# A minibinder against the strand face of a hydrogenase subunit D domain

A phenylalanine on a β-strand lay in the middle of this site, with aliphatic side chains beside it and charged residues around the rim. It belonged to the target, an F420-non-reducing hydrogenase iron-sulfur subunit D domain-containing protein from Spirochaetota.

Target sequence: MEESLLIIYCSEGGRKALQKMSSEGFRLPSGVCTFELPCTGRINDVMLMETLQNGVRGIFVAGCREENCKYLDGNKRALRRIKRIKKLLSDAGIEGKHIEMQTFGPDEGKRLYSAINDFAGKVGVS

Starting minibinder, 94 residues: SKMQEITRKLRKLLKMFKKVESEDPELLREQIKELERIADEAEAAESAEDLNKVKMMFTFLYAMALNDPAFKDALPLMKEIWEELREEVKKASQ

The two are predicted to dock like this:
Amino acid sequence: MEESLLIIYCSEGGRKALQKMSSEGFRLPSGVCTFELPCTGRINDVMLMETLQNGVRGIFVAGCREENCKYLDGNKRALRRIKRIKKLLSDAGIEGKHIEMQTFGPDEGKRLYSAINDFAGKVGVS
Amino acid sequence: SKMQEITRKLRKLLKMFKKVESEDPELLREQIKELERIADEAEAAESAEDLNKVKMMFTFLYAMALNDPAFKDALPLMKEIWEELREEVKKASQ
């Protein structure tokens, strides 16, 4: 069975948390790939929906914590957009498509690892 | 091989991205970096999982470009690549 999970992360806190995760010996699950952006606030609804409609089952967005974000508004806008998309998918009864966002500080490699695995469980066989 | 042809198209696309005139040069720089990584991974791909990762990364890059008029000249080639990646992943999954 094909696992189709995309991790989109910012080049600040998200990248640093991913690097911390790797340095602590945690490996991304099978079937997971990554994509770096300068800021998760550059994500819009259309990009996410088109990606989910075109063969990606799950998107996990790893943004910077508010106090570590170079662009103070960027991750807040991304969080609101993702919350809206989650509601749209739920209201439409669309099965097997998942999106989630959390914010991370540079030392939160273990928390990032746990969050990714929890999300991968949701994207699984269903 | 088909993946060699897809890799060649990805390298051609990379040359086109480097000539894009963008209002957001920081984002373009990251898009170019990610496209280069996609091309490298396509060239090295051996498994169905490798192919699927290439397709997923490219799908997001394509979605970004569809929403930006600066990439309009690249879109026909991107559509070709995406459709061919989708077919290769489908074949490898059989």

All structures were computed, and the consequence of each substitution was deduced from how a predictive model rated the interface, without any measurement.

The phenylalanine was target F35. Binder helix 3 covered it and the neighboring L6, I8, L37 and M47, while helix 2 ran past target T34 to P38. Each design made one substitution in the parent, the best sequence up to that point.

## Helix 3 and the margins of the site

The first design carried N52→S in helix 3, and its predicted affinity was higher. The asparagine had rested against target E2 and hydrogen-bonded to the backbone of E3. Serine only grazed target M1, but binder M56 now reached target L6, so the smaller residue may have let the helix settle better. This design became the parent.

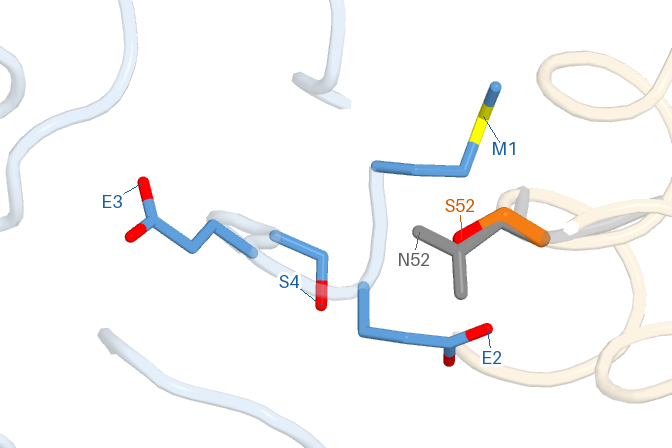
N52→S near target M1, E2, E3 and S4, with the old side chain gray, the new one orange and target residues blue. Throughout, dashed lines are the polar contacts of just the one model drawn; the text goes by what most predictions agree on, which may be fewer bonds.

L27→F, in helix 2, came out behind in the prediction. Leucine had touched target P38, and the ring extended that contact to L37 and R42. However, binder E26 lost its salt bridge to target R42, and binder E34 drew near the like-charged target E36. The added bulk apparently disturbed its polar neighbors.

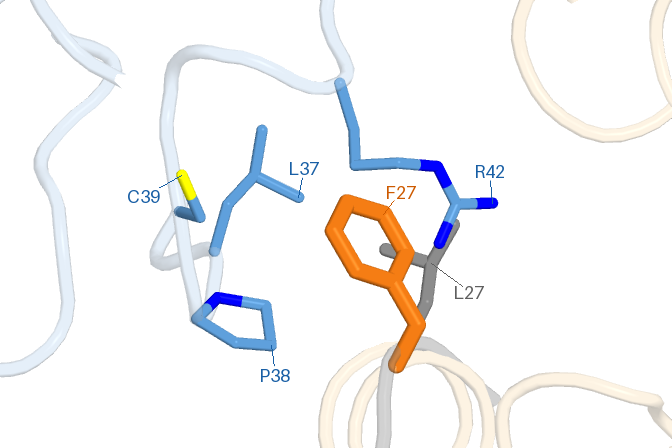
L27→F beside target L37, P38, C39 and R42.

In helix 3, K55→F was computed to be strongly unfavorable. Lysine had hydrogen-bonded to the backbone of target N54. With phenylalanine the binder docked differently, placing the ring against target A92 and I94. An exposed hydrophobic group may have encouraged a competing, poorer arrangement.

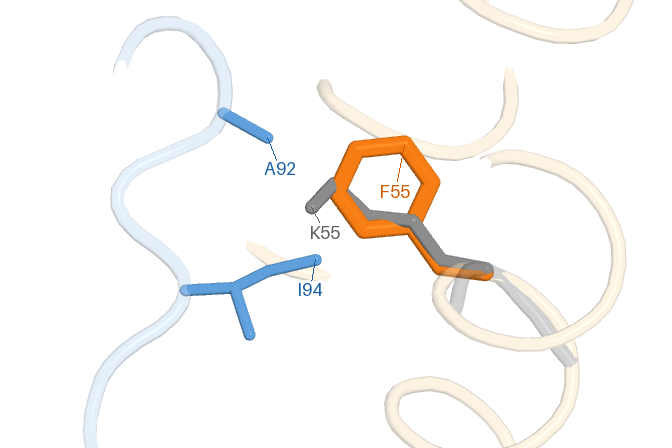
K55→F with target A92 and I94, the parent superimposed on the variant's pose.

Predicted affinity was much lower with E49→M, near the start of helix 3. Glutamate had formed hydrogen bonds to target S30 and the backbone of G31, whereas methionine merely leaned on G31. This target loop seemed to need a polar partner.

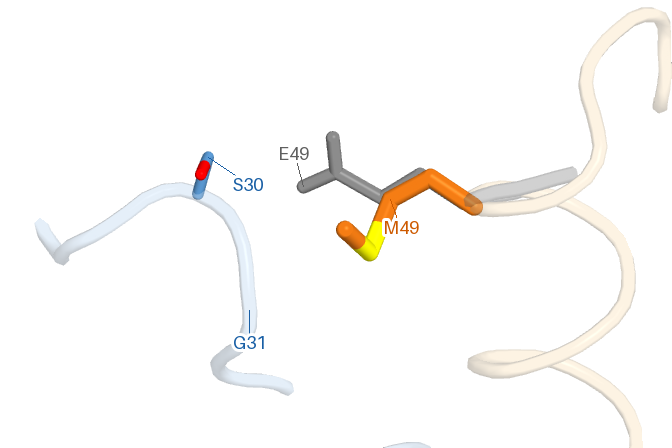
E49→M beside target S30 and G31.

Two turns along the helix, M56→H was predicted to be very damaging. Methionine had lain across target S4, L5, L6, C33 and V56. Histidine hydrogen-bonded to S4 and the backbone of target G55 but gave up L5, L6 and C33; binder E26 also lost its hydrogen bond to target Y71. The new bonds probably did not repay the cost of fitting a rigid, polar ring into a largely nonpolar space.

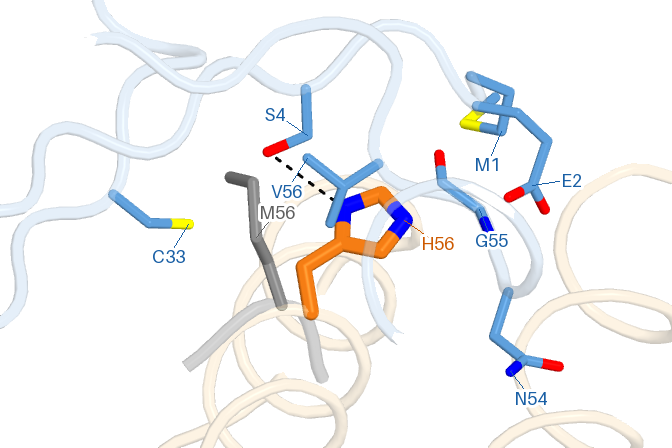
M56→H among target S4, C33, N54, G55 and V56.

The charge reversal K53→E, also in helix 3, came out far behind in the prediction. Both side chains rested on target C33, so the contacts did not explain the difference. Longer-range repulsion from the target's acidic N-terminal segment was one possibility.

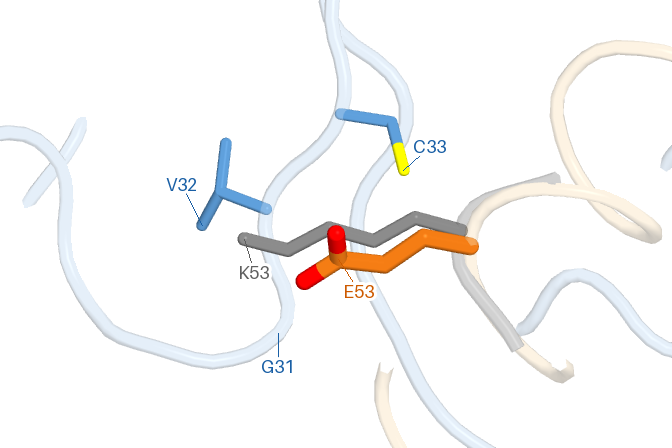
K53→E alongside target G31, V32 and C33.

## The hydrophobic center and the flank around target P38

L27→I lowered predicted affinity sharply. Isoleucine kept leucine's contact with target P38 and added R42, but binder E26 slipped off P38 and binder E34 off target E36. Branching near the backbone may have shifted helix 2. As with phenylalanine here, an added contact came at the neighbors' expense.

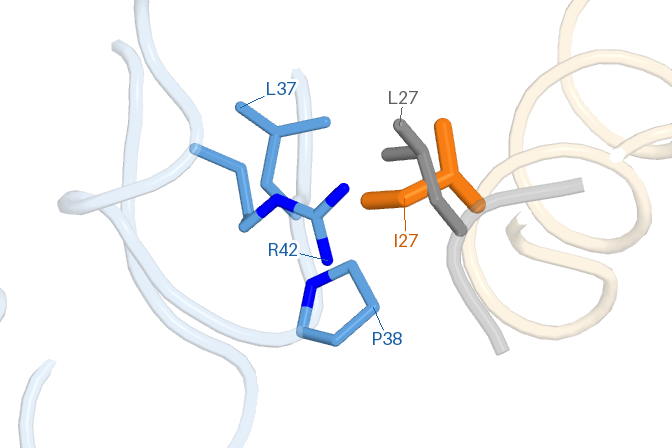
L27→I beside target L37, P38 and R42.

In the middle of helix 3, F60→H was computed to be highly unfavorable. Phenylalanine had nestled among target L6, I8, F35, L37 and T51. The variant could not be placed reliably, leaving its contacts unknown. A smaller, polar ring was presumably a poor match for so hydrophobic a surface.

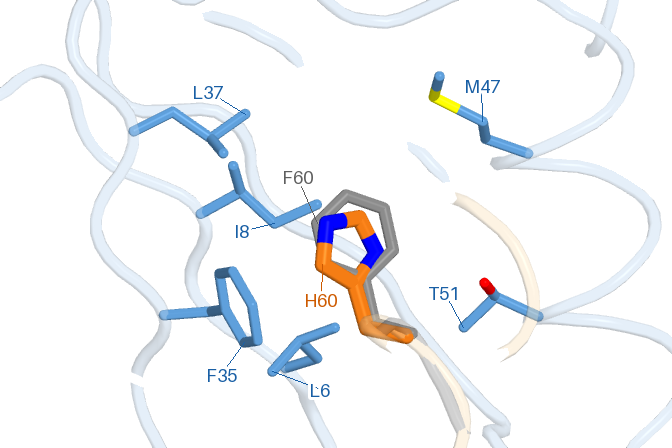
F60→H superimposed on the parent's pose, with target L6, I8, F35, L37, M47 and T51.

E26→A, in helix 2, left predicted affinity essentially unchanged. Glutamate had touched target P38, formed a salt bridge with R42 and hydrogen-bonded to Y71; alanine only brushed P38 and R42. Exposed polar interactions often gain little over hydration, which may have applied here. The parent was retained.

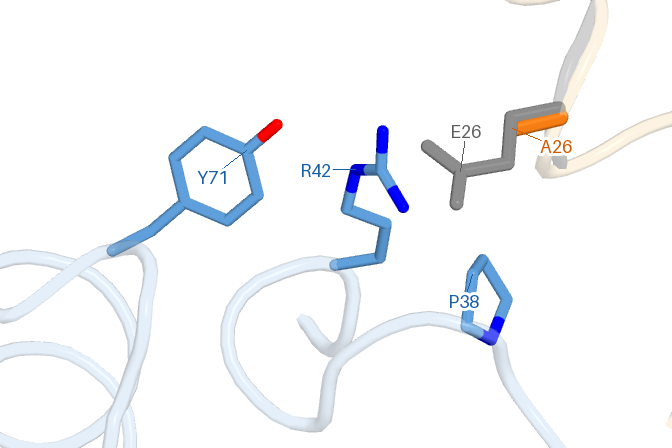
E26→A near target P38, R42 and Y71.

The design with A63→N in helix 3 fell far behind its parent in the prediction. Alanine had sat against target M47. Asparagine instead met target E50 and hydrogen-bonded to T51, while binder T59 and N67 lost contact with target T51 and V46, respectively, and binder E34 approached target E36. The larger, polar side chain seemed to wedge the binder away from the target helix.

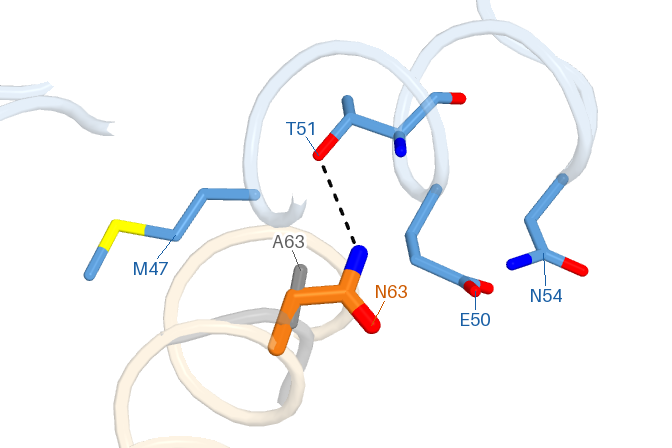
A63→N beside target M47, E50, T51 and N54.

For E34→S, in helix 2, predicted affinity was lower. Glutamate had lain against target F35 and E36, but serine reached only F35, and binder T59 lost touch with target T51. The longer side chain's packing apparently outweighed any cost of having an acidic neighbor.

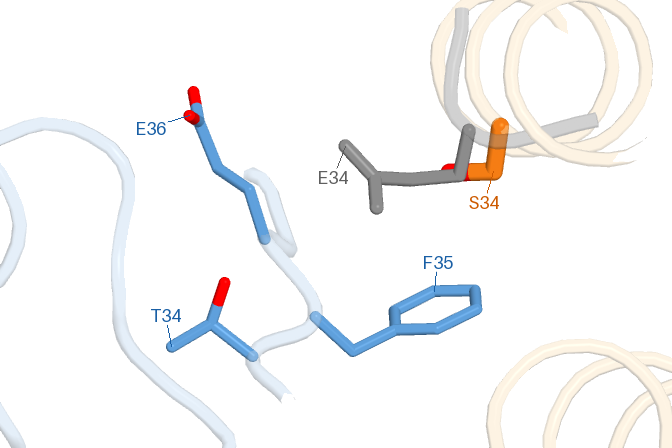
E34→S alongside target T34, F35 and E36.

F60→A was predicted to be severely damaging. It removed the ring that had covered target L6, I8, F35, L37 and T51, and no dependable binding arrangement emerged. Together with the histidine result, this suggested that the position needed both bulk and hydrophobicity.

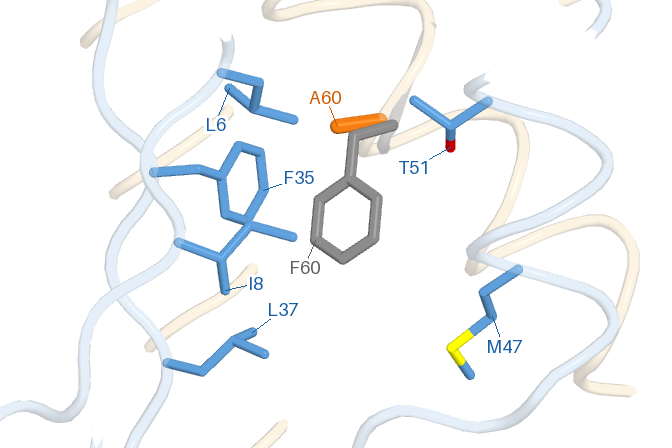
F60→A superimposed on the parent's pose, with target L6, I8, F35, L37, M47 and T51.

## The target's strands and adjoining loops

M56→A came out ahead in the prediction. Alanine only skimmed target S4, L6, C33 and V56, where methionine had made full contact. Meanwhile binder E49 settled against target M1 and S30, although binder E34 moved near the acidic target E36. Given the histidine result, a small nonpolar residue probably let this end of helix 3 seat more closely. This design, which also carried S52, became the parent.

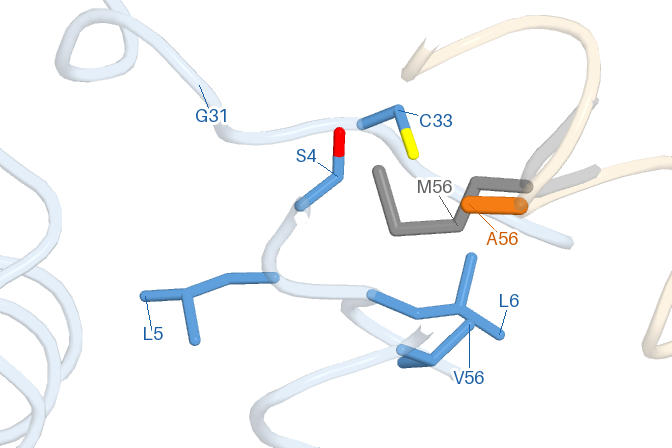
M56→A among target S4, L6, C33 and V56.

K55→F, made in this new parent, gave a much lower predicted affinity. Here lysine had only grazed target N54 and G55, yet phenylalanine again met target A92 and I94 in a different docking arrangement. The recurrence pointed to the added ring more than to a lost lysine bond.

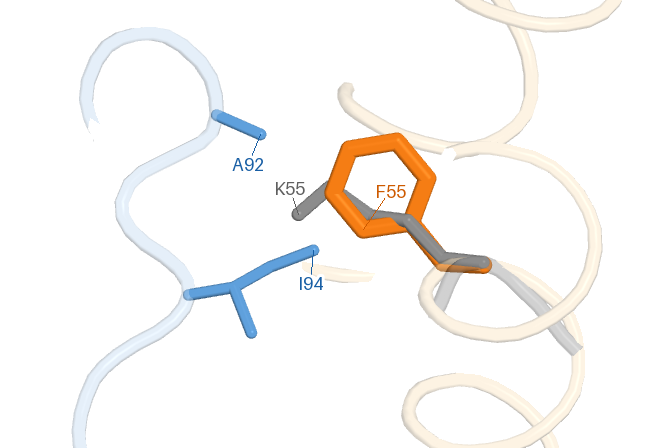
K55→F with target A92 and I94, the parent overlaid on the variant's pose.

In helix 2, I38→K was computed to be markedly unfavorable. Isoleucine had lightly touched target F35, and lysine scarcely reached T34. Binder E49 and S93 lost their respective contacts with target M1 and E2, but such peripheral changes explained little. Isoleucine may have supported the binder's own helical packing, which a charge would disrupt.

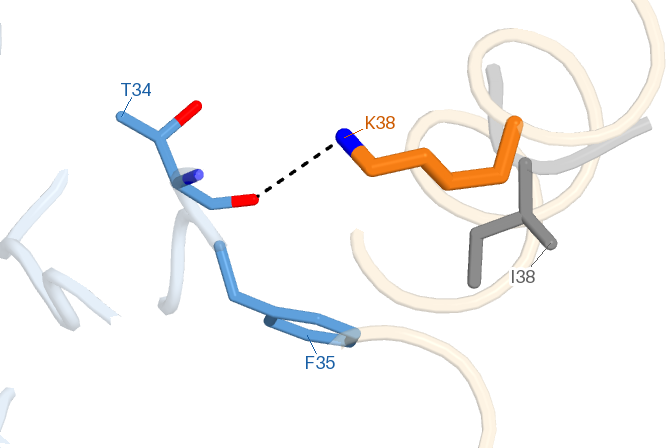
I38→K near target T34 and F35.

K53→T was predicted to be tolerated, about level with the parent, and was not carried forward. Threonine kept lysine's contacts with target G31 and C33 and added a hydrogen bond from its backbone to target S4. Binder E34 withdrew from the charge of target E36, while binder E49 and N67 released target M1 and V46. Positive charge thus seemed dispensable, implicating the added negative charge in the earlier glutamate result.

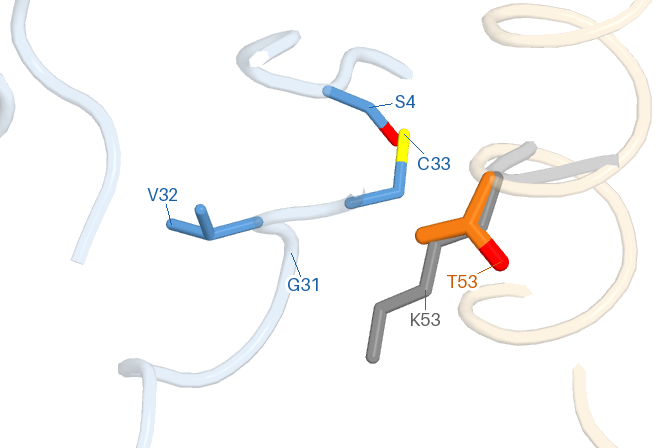
K53→T beside target S4, G31, V32 and C33.

The prediction scarcely moved with K90→R, in helix 4, and the parent stood. Neither side chain made a consistent contact with the target. Binder E49 and S93 parted from target M1 and E2 without evident cost, further suggesting that those losses had not caused the I38→K result.

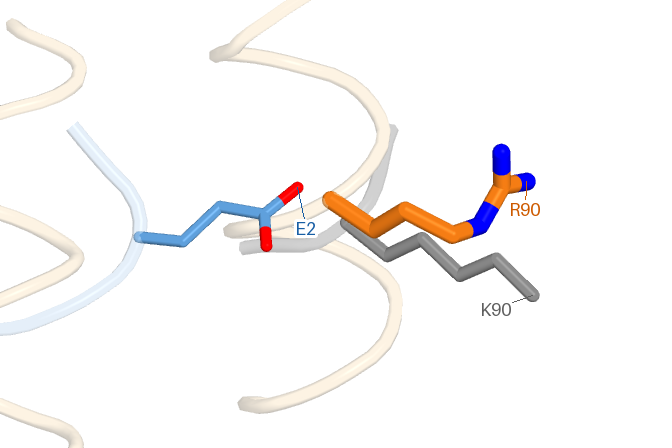
K90→R shown with target E2.

M57→K, in helix 3, was computed to be about neutral. Lysine lay against target C33 as methionine had, and hydrogen-bonded to the backbone of target T34. Binder R37 lost its own bond to that backbone, and binder E49 left target M1. Lysine's aliphatic stem apparently stood in for methionine while one hydrogen bond replaced another. The substitution was not kept.

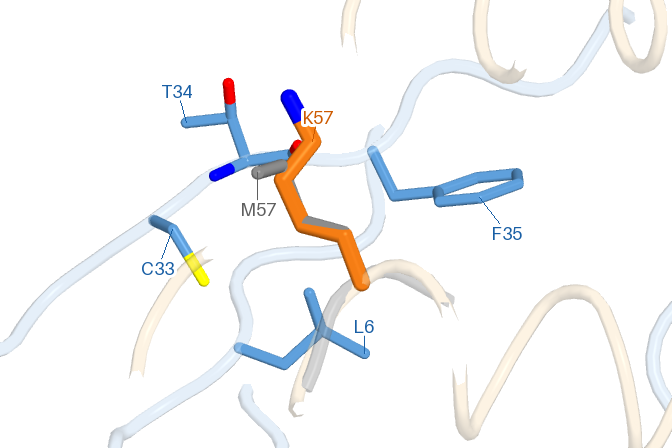
M57→K among target L6, C33, T34 and F35.

## The interface as a whole

The best design combined N52→S and M56→A. It came out far ahead of the starting minibinder in the prediction, with a confidently modelled interface in which binder S52 hydrogen-bonded to target S4 and the backbone of E2.

Final sequence: SKMQEITRKLRKLLKMFKKVESEDPELLREQIKELERIADEAEAAESAEDLSKVKAMFTFLYAMALNDPAFKDALPLMKEIWEELREEVKKASQ

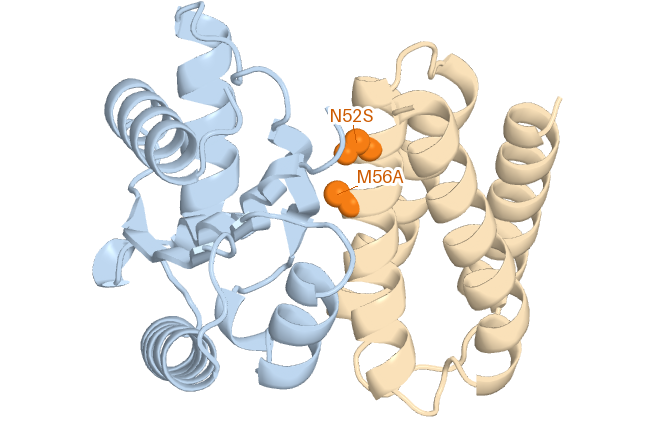
The final complex, with the target pale blue, the binder pale orange and the side chains changed from the start as orange spheres.

The predictions favored a large hydrophobic ring at binder position 60, set against target F35 and its aliphatic neighbors. Binder L61 and M64 shared that surface but were never varied. Along the same helix, they favored small residues: serine at 52 and alanine at 56 and 63. Toward the edges, the preferred binder residues were leucine at 27, glutamate at 34, isoleucine at 38 and a hydrogen-bonding glutamate at 49, while positions 26, 53, 57 and 90 allowed some variation.

The predictions disfavored shrinking the binder's central ring or making it polar, and placing larger polar groups at 56 or 63, an acid at 53, lysine at 38 or phenylalanine at 55. On this surface, a close fit of helix 3 appeared to count for more than additional hydrogen bonds.